User: What stands out at this site is an arginine on the target, set among glutamates beside a greasy patch. The target is a HEAT repeat domain-containing protein from Thermodesulfobacteriota, and the binder is a nanobody. Here are the sequences, each numbered straight along its chain.
Target: MGSRAIKARVLELLRGQDLGPMRHELALLPPKDAVNALFPLICREEPSLRWRAITCMGEAVARLAEIEMEEARIVMRRFLWSLNDESGGIGWGVPEALAESMCHHPVLAKEYAHMLISYMREDGEEICQDGNYIEHPLLQRGVLWGMARLSGCRPELLREKGAGADIPPYLHTKDAETRASAIVACGNLYLTATEATLRQLALDSAPVTLYGEGKFQTTTVGELAQAALERMNE
Starting nanobody: EVQLVESGGGVVQPGGSLRLSCVASRIDFILKHVAWYRQTPGNQRDWLATIYLLLPDRYADSVKGRFTVSRDNAKNTVYLQMNSLRPEDTALYYCRDVITDYWGQGTLVTVSS

Structure prediction before any mutation:
């Protein structure tokens, strides 16, 4: 099957109705071919297509890592380069794809989680210049979604890397989706120091739609803050 | 104004399985964060598990590995799958909406020979 045919097949599968059969069929493709076909789709404007591509990309990168780890590392570095100011692109969908890949493969998580965390950080003291702060609202939204995703699948790793200190400032951002992702991460990491802020956010009626568990989930910032508080106190 | 409704209770032998369902009395009330409890005569209600929207589910140690929460958003229904049931699981089982504190009236589960 040629490269154009694989790209056409992947696009057809992502536009199907059933998530389970779609993922099954994509898993039958050689993982490197699947990754290459998915790469242009993780940034598409159509949300259903973009999020299905992000989901499948994480799975395909993890399958590639199981077969040939260095090829998966090359893909991870392509993601990182896509977020570089000099790449000429915006890198939309890339923080999400990084997080999905790390959720599906523990070695990739151990090696690359620090990079996703770094996008939340300004450059620090001279010795600890580990910040690669991303200001662009769409990318920042993706970074916080990625942190929420990782906090669910790799909470111990994120605690070990000190991510709990980086997340709370994002509870105050103007973008409701970014605030919602920060709330999820606070709840998943049990960041009890944020309880007072979360109680204030419980009054925030801003509607949000977030991708999770294979679907778009509609709620409000306030409802999510209440749920996170409940989870922390149980 | 809103009542939750549990169903799926019944009599089952030790080692058996049951699936409980939780729905809302009003079609326009969307279940998002739902907790399951059980109560035996003379005791307080015990928390068992909670399913969250966008946050990981939680389980009490007494049921972890045996009980699973899940949802079907198309049916606006939350489930409690109970496997490897024991006589001590005999209780009245309730669901509760975490945000509004609406409760159901409960469904009885009896595990006996």
């Amino acid at each position: 099957m040629g490269s154009r045919a694989i790209k056409a097949r992947v696009l057809e599968l992502l536009r199907g109705q059933d998530l389970g059969p779609m993922r099954h069929e994509l898993a039958l493709l050689p993982p490197k071919d699947a990754v290459n076909a998915l790469f242009p789709l993780i940034c598409r404007e159509e949300p259903s297509l973009r999020w299905r591509a992000i989901t499948c990309m994480g799975e395909a990168v993890a399958r590639l890592a199981e077969i040939e780890m260095e090829e998966a590392r090359i893909v991870m570095r392509r993601f990182l380069w896509s977020l570089n100011d000099e790449s000429g692109g915006i890198g939309w969908g890339v923080p999400e794809a990084l997080a999905e890949s790390m959720c599906h493969h523990p070695v990739l998580a151990k090696e690359y989680a620090h990079m996703l965390i770094s996008y939340m950080r300004e450059d620090g003291e001279e010795i600890c210049q580990d910040g690669n702060y991303i200001e662009h609202p769409l990318l920042q939204r993706g970074v916080l979604w990625g942190m929420a995703r990782l906090s669910g699948c790799r909470p111990e790793l994120l605690r070990e890397k000190g991510a709990g200190a980086d997340i709370p400032p994002y509870l105050h951002t103007k973008d409701a989706e970014t605030r919602a992702s920060a709330i999820v991460a606070c709840g998943n990491l049990y960041l009890t120091a944020t309880e007072a802020t979360l109680r204030q956010l419980a009054l925030d009626s801003a509607p949000v739609t977030l991708y999770g568990e294979g679907k778009f989930q509609t709620t409000t910032v306030g409802e999510l803050a209440q749920a996170a508080l409940e989870r922390m106190n149980e | 104004e809103v009542q939750l409704v549990e169903s799926g209770g019944g009599v089952v032998q030790p080692g058996g399985s049951l699936r409980l369902s939780c729905v809302a009395s009003r079609i326009d009330f969307i279940l998002k964060h739902v907790a399951w409890y059980r109560q035996t005569p003379g005791n307080q209600r015990d928390w068992l598990a909670t399913i969250y929207l966008l946050l990981p589910d939680r389980y009490a140690d007494s049921v972890k590995g045996r009980f699973t929460v899940s949802r079907d958003n198309a049916k606006n229904t939350v489930y409690l799958q109970m496997n490897s049931l024991r006589p001590e699981d005999t209780a009245l089982y309730y669901c509760r909406d975490v945000i509004t504190d609406y409760w159901g009236q409960g469904t009885l589960v009896t595990v006996s020979s």
What does the nanobody meet there?

Advisor: That arginine is the target's R231. In the starting model, the binder's CDR2 lies across it: Y52, L55, P56 and R58 all touch it. L55 also reaches the target's V184, A227 and A228, while L53 and L54 lean towards Q217. From CDR1, K32 pairs with the target's E223, and H33 rests on A227. CDR3 adds R96, V98 and I99. HEAT repeats are paired helices that stack into a curved scaffold, and much of this site is helical. The structures and the verdicts here are all computed; no binding has been measured.

User: Start at the end of CDR2, with R58E. What does reversing that charge do?

Advisor: R58E is expected to reduce affinity sharply, so the parent stays as it is. R58 packs on the target's R231 and E234 and forms a salt bridge with E234. The model gives no trustworthy placement for E58, so its contacts can't be read. A likely reason is charge: glutamate would put a negative group where the target already has one.

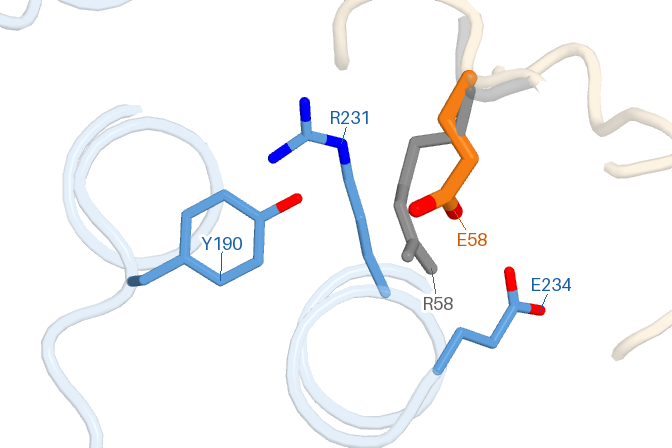
R58E laid onto the earlier pose, with the old side chain in gray, the new one in orange and the target's Y190, R231 and E234 in blue. The close-ups each come from a single predicted structure, whose polar contacts are dashed; a bond that most other predictions lack is treated as absent in the text.

User: The next round pairs two substitutions, H33F in CDR1 and D57N in CDR2. How does the pair fare?

Advisor: It is a far better predicted binder, and it becomes the parent. H33 touches only the target's A227, whereas F33 packs on E223, L224 and A227. Position 57 has no steady target contact before or after. The wider contact of a large aromatic ring may explain the gain, but the two changes came together, so the credit can't be divided between them.

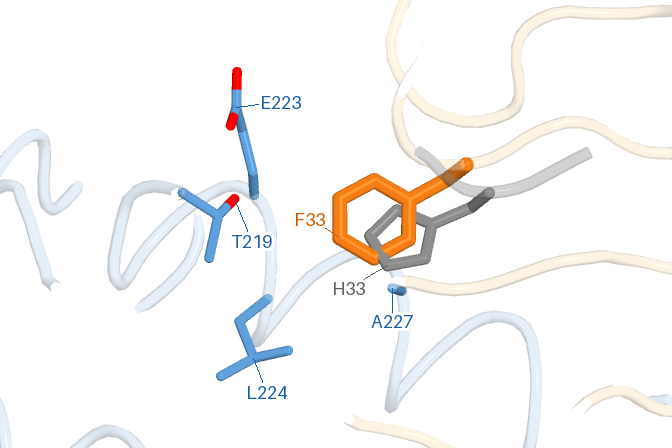
H33F, shown with the target's T219, E223, L224 and A227.

User: With F33 and N57 in the parent, what about R58M, which removes the charge without reversing it?

Advisor: Predicted binding is much weaker, and the substitution is dropped. In this parent, R58 hydrogen-bonds to the target's Y190 and packs on R231, despite lying close to that like charge. M58 has no placement reliable enough to interpret. Methionine is uncharged and a poor hydrogen-bonding partner, so the loss of arginine's polar, charged end is the probable cause.

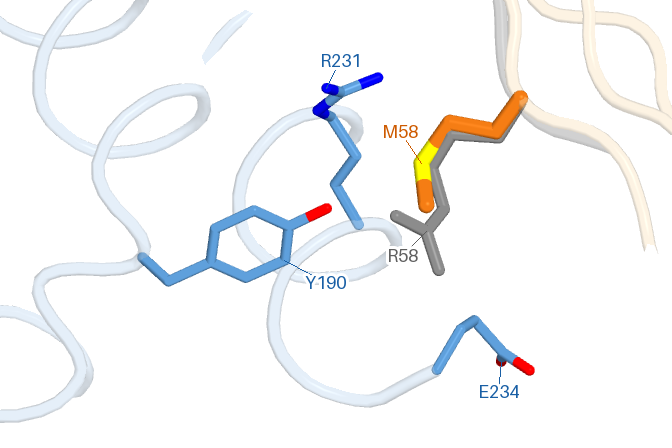
R58M laid onto the earlier pose, with the target's Y190, R231 and E234.

User: Now two CDR2 substitutions at once: L54M and P56Y. Do they help?

Advisor: No, the pair comes out behind in the prediction, and the parent is kept. M54 still packs on the target's L210, Q217 and L224 and adds V184, but the backbone hydrogen bond from position 54 to Q217 is gone. Y56 packs on G152 instead of N188 and R231, though its backbone now hydrogen-bonds to both of those. Contacts are gained as well as lost, so they don't settle the matter, and neither substitution can be blamed alone.

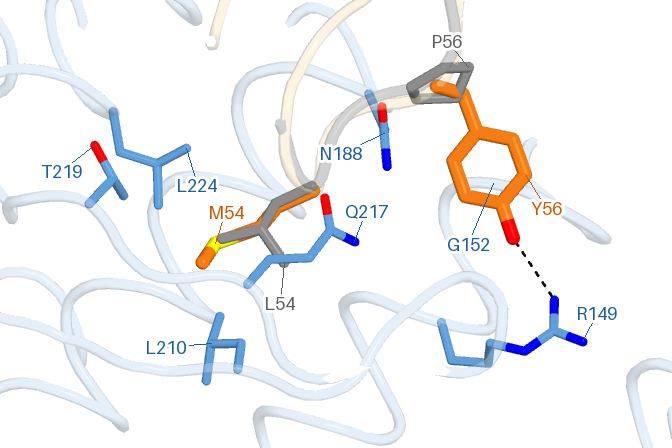
L54M and P56Y, with the target's R149, G152, N188, L210, Q217, T219 and L224.

User: Next door, L53M swaps one greasy side chain for another. Does it matter?

Advisor: It does: L53M is predicted to weaken binding, so leucine stays. L53 makes only light contact with the target's Q217, T218, T219 and L224, while M53 packs more firmly on Q217 and T219. That alone would suggest a gain. Elsewhere, L54 loses its backbone hydrogen bond to Q217, but R96 gains a salt bridge with E230. The contacts don't clearly explain this result.

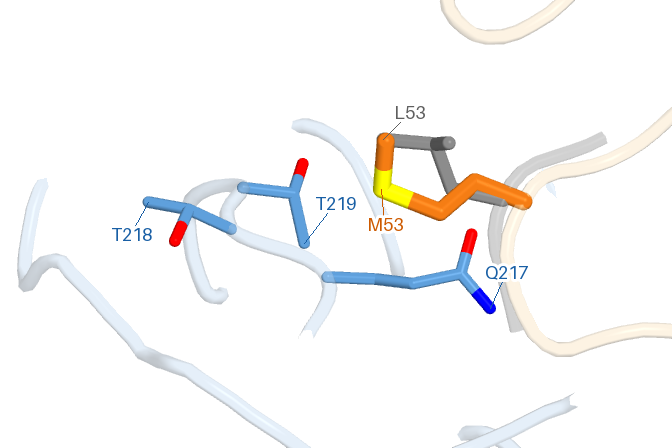
L53M, with the target's Q217, T218 and T219.

User: L55I keeps the side chain greasy and the same size, changing only its branching. What follows?

Advisor: A steep drop: L55I is a much poorer predicted binder, and the parent is unchanged. L55 packs on the target's V184, G187, A227 and R231; I55 keeps only V184 and R231. Since polarity and size barely change, the likely culprit is shape, with isoleucine's branch sitting closer to the backbone.

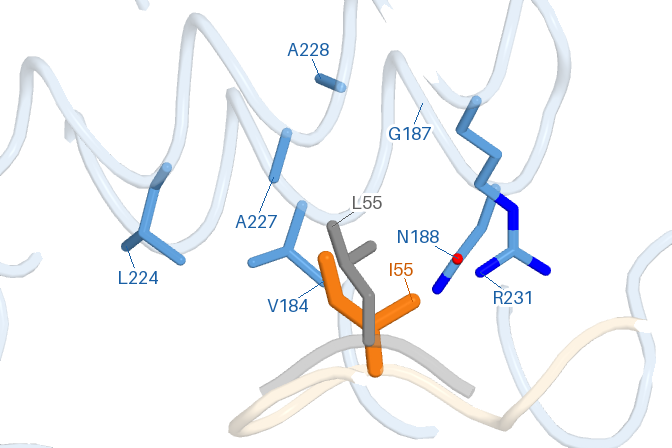
L55I, with the target's V184, G187, N188, L224, A227, A228 and R231.

User: At the start of the CDR2 contacts, Y52T trades a large aromatic for a small polar residue. What is the result?

Advisor: Y52T is expected to reduce affinity, and Y52 remains. The tyrosine packs on the target's A227 and R231 and hydrogen-bonds to E230. T52 manages only a faint touch on A227, and L55 loses its contact with R231 too. R96 does pick up a salt bridge with E230. Threonine is probably too small to cover what the tyrosine covers.

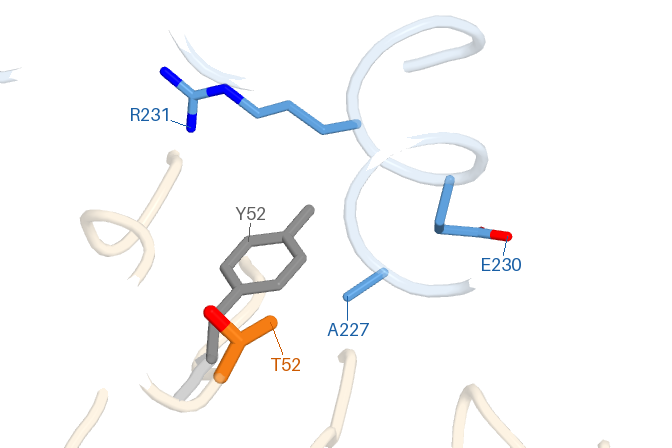
Y52T, with the target's A227, E230 and R231.

User: Back in CDR1, can F33I keep the greasy contact without the ring?

Advisor: The prediction says no: binding is far weaker with F33I, and F33 stays. The phenylalanine packs on the target's E223, L224 and A227. For I33, the model settles on no dependable placement. Isoleucine is greasy too, so the loss of the broad aromatic ring is the plausible reason.

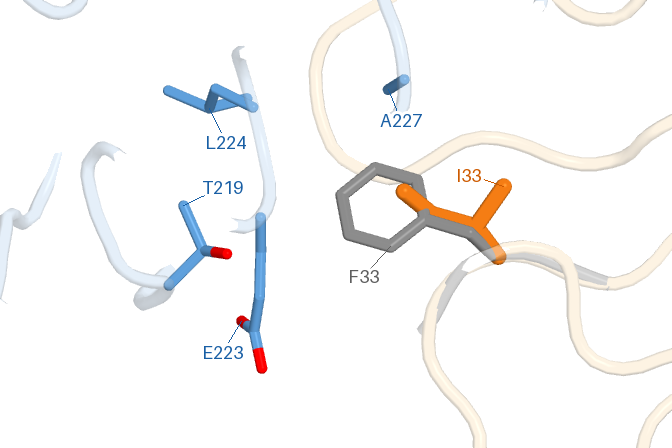
F33I, with the target's T219, E223, L224 and A227.

User: Position 55 again, this time as L55M, with an unbranched side chain. Better or worse than leucine?

Advisor: Better: L55M is predicted to strengthen binding, and M55 joins the parent. It keeps the contacts with the target's V184, A227 and R231 but gives up G187, while P56 now packs on G152. The direct contacts alone don't account for the gain. Methionine's flexible, unbranched chain may simply suit this greasy spot.

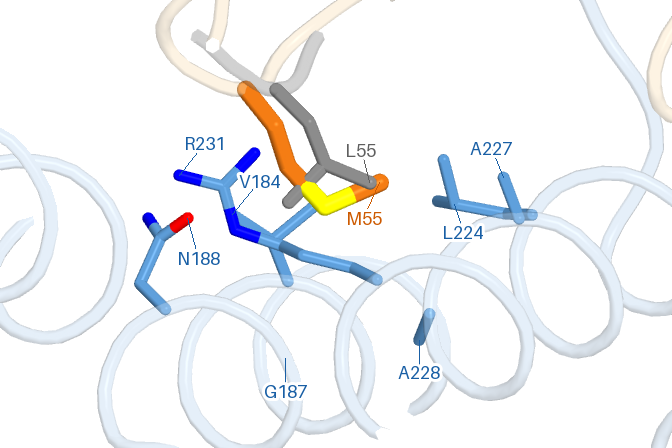
L55M, with the target's V184, G187, N188, L224, A227, A228 and R231.

User: In the M55 parent, P56T puts a small hydroxyl-bearing residue beside it. What happens?

Advisor: P56T comes out ahead in the prediction and is carried forward. P56 packs on the target's G152, with a backbone hydrogen bond to R231. T56 keeps both and adds a backbone hydrogen bond to N188, while its side chain hydrogen-bonds to N188 and R231. That new polar side chain, which proline lacks, is the likely source of the gain. M55 also gains contacts with L224 and A228.

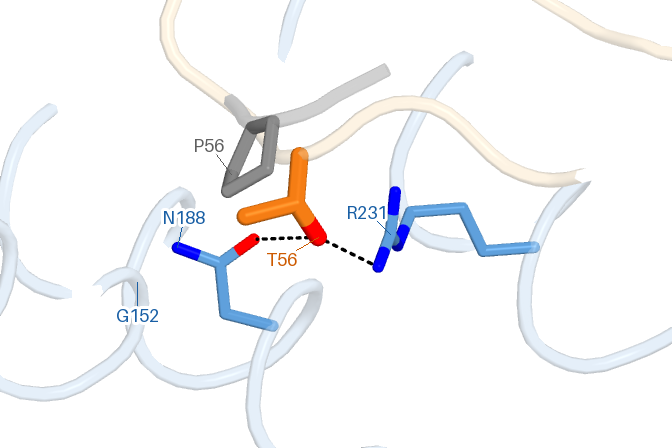
P56T, with the target's G152, N188 and R231.

User: Turning to CDR3, does I99L change anything?

Advisor: Hardly: I99L is predicted to bind about as well as the parent, which therefore stays as it is. Both I99 and L99 pack on the target's E223 and Q226. The two side chains are equally greasy and equal in size, which fits the level result.

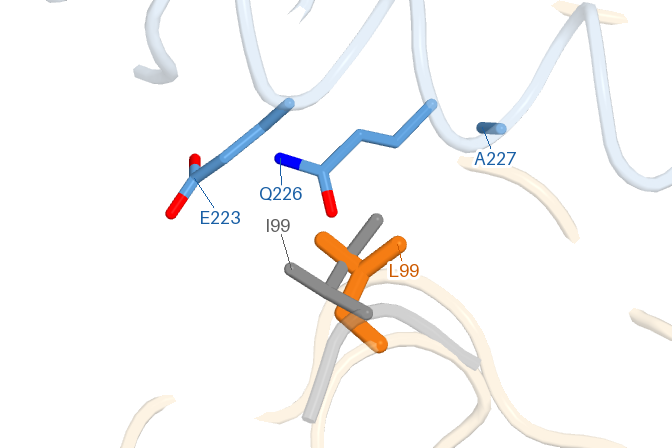
I99L, with the target's E223, Q226 and A227.

User: The next round makes two greasy positions polar together, M55D and I99N. How does that look?

Advisor: The double substitution is a far poorer predicted binder, and the parent holds. M55 packs on the target's V184, N188, L224, A227, A228 and R231, and I99 on E223 and Q226. Neither D55 nor N99 gets a placement worth reading. Burying a charge against so many greasy neighbors would be costly, which may explain much of the drop, but the two effects can't be separated.

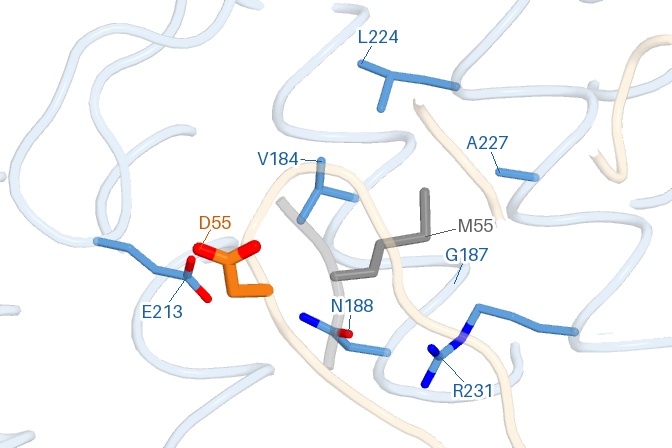
M55D laid onto the earlier pose, with the target's V184, G187, N188, E213, L224, A227 and R231.

User: What if two CDR2 positions go aromatic, with L53Y and R58W?

Advisor: Predicted binding is much weaker, so neither is kept. L53 packs on the target's Q217. R58 now hydrogen-bonds to Y190, packs on R231 and E234, and forms a salt bridge with E234. The model places neither Y53 nor W58 with any assurance. Tryptophan can't replace arginine's positive charge, a likely part of the problem, though the share due to L53Y is unknown.

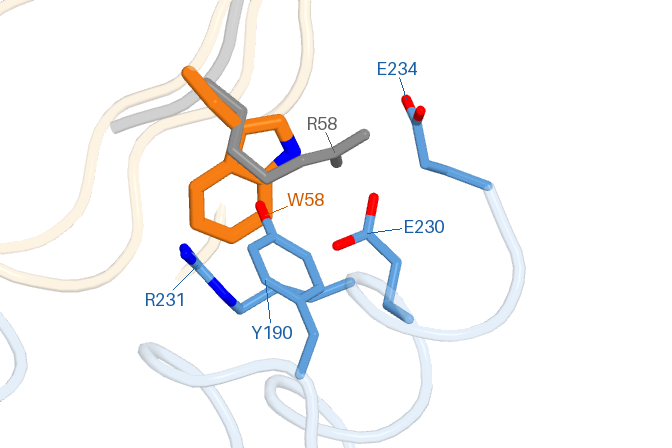
R58W laid onto the earlier pose, with the target's Y190, E230, R231 and E234.

User: K32R in CDR1 swaps one positive charge for another. Is arginine any better?

Advisor: Neither better nor worse: K32R leaves predicted affinity about level, and K32 is retained. Both residues form a salt bridge with the target's E223. R32 also packs on T219, and its side chain hydrogen-bonds to the backbone of T218, yet these extras bring no predicted gain. The shared positive charge is probably what counts.

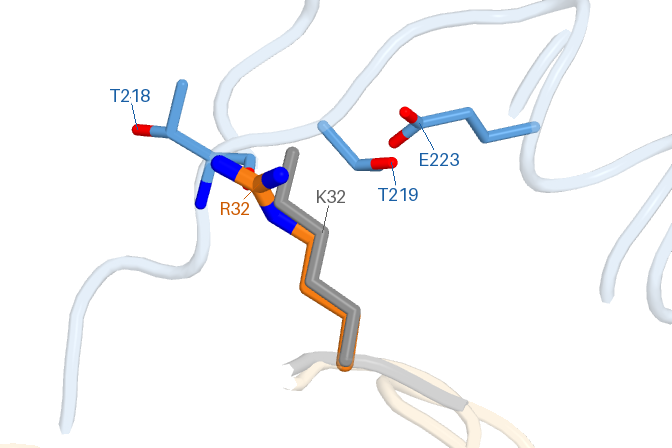
K32R, with the target's T218, T219 and E223.

User: I99A trims the CDR3 side chain right down. Is the bulk needed?

Advisor: It seems so, as I99A is predicted to weaken binding, and the parent keeps I99. A99 still touches the target's E223 but loses Q226. Some polar contacts appear elsewhere, including a salt bridge from R58 to E230, without rescuing the prediction. The smaller greasy surface is the likely reason.

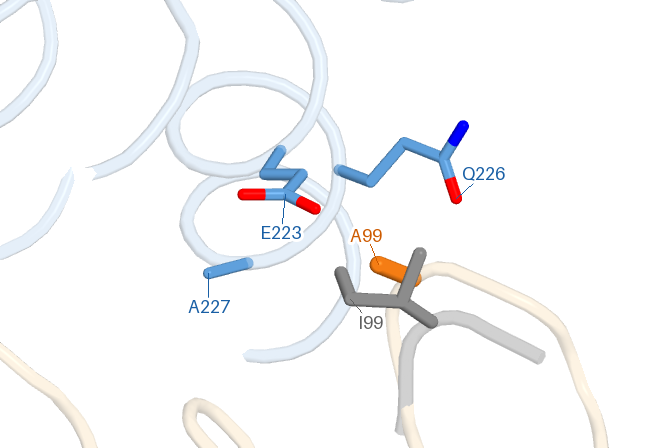
I99A, with the target's E223, Q226 and A227.

User: This round combines F33I with Y52F, which removes only the tyrosine's hydroxyl. What comes of it?

Advisor: The pair is expected to reduce affinity greatly, and the parent stands. I33 touches only the target's A227, without F33's contacts to E223 and L224. F52 packs on A227, E230 and R231 just as Y52 does, but the hydrogen bond to E230 is gone. F33I alone was already strongly unfavorable, so it could account for the drop. What Y52F does by itself stays open.

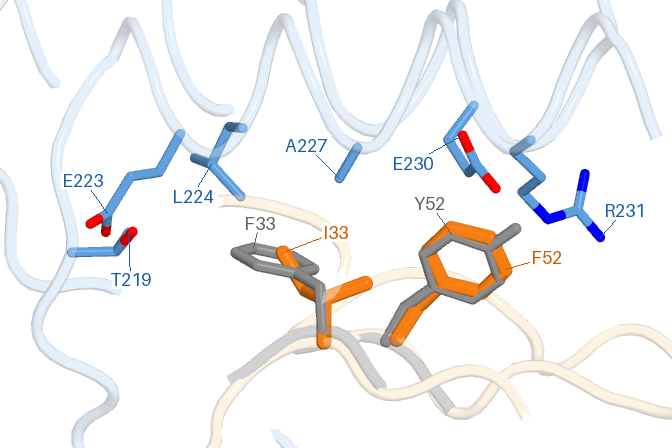
F33I and Y52F, with the target's T219, E223, L224, A227, E230 and R231.

User: And L53H, which offers the target's Q217 a polar partner?

Advisor: L53H is a poorer predicted binder, and L53 stays. H53 still packs on Q217 and adds a hydrogen bond to it. Meanwhile, Y52 no longer packs on E230, and M55 gains G187 but loses R231. The new hydrogen bond apparently doesn't make up for giving up a greasy leucine.

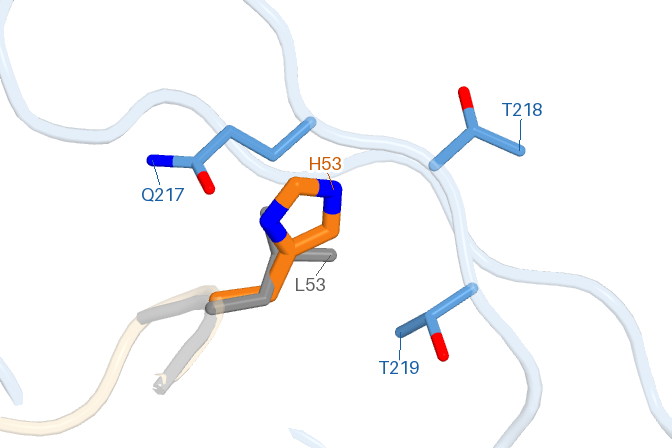
L53H, with the target's Q217, T218 and T219.

User: Which design finishes as the overall best?

Advisor: The parent that came out of P56T. It differs from the start by H33F, L55M, P56T and D57N, and it is a far better predicted binder than the starting design.
Final nanobody: EVQLVESGGGVVQPGGSLRLSCVASRIDFILKFVAWYRQTPGNQRDWLATIYLLMTNRYADSVKGRFTVSRDNAKNTVYLQMNSLRPEDTALYYCRDVITDYWGQGTLVTVSS

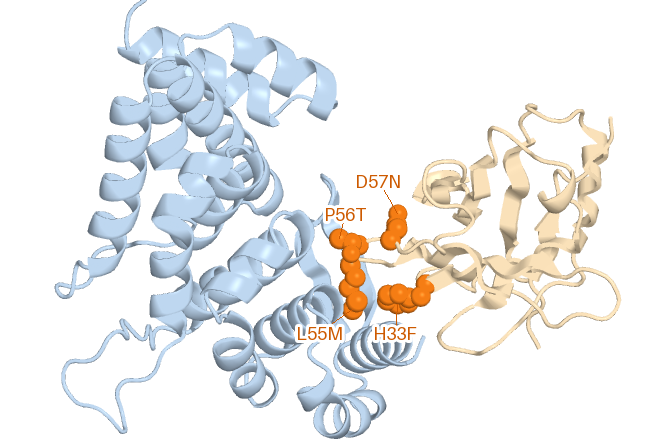
The whole final complex, with the target in pale blue, the binder in pale orange and the side chains that differ from the start as orange spheres.

User: So what does this target want from a binder?

Advisor: The predictions favor a greasy, well-shaped center with charges matched around it. At 55, facing the target's V184 and A227, they prefer methionine to leucine and leucine to isoleucine; aspartate did badly, though only alongside I99N. At 33, they favor phenylalanine over isoleucine; its edge over histidine was seen only together with D57N. At 52, a large aromatic is preferred to threonine, and whether the hydroxyl matters is unresolved.

Around that center, keep arginine at 58, near the target's E234 and Y190: glutamate and methionine both fell far behind, as did tryptophan when paired with L53Y. At 32, either lysine or arginine serves opposite E223. Threonine at 56 suits N188 and R231. At 99, isoleucine and leucine are equivalent, while alanine is too small. At 53, leucine beats methionine and histidine, even where the contacts don't say why. L54 was changed only together with P56, so its own needs remain unclear.

The things to avoid are a negative charge at 58, a branched side chain at 55, and trading greasy bulk for one extra hydrogen bond at 53. All of this is what the models prefer, and whether any of these designs truly binds is unknown.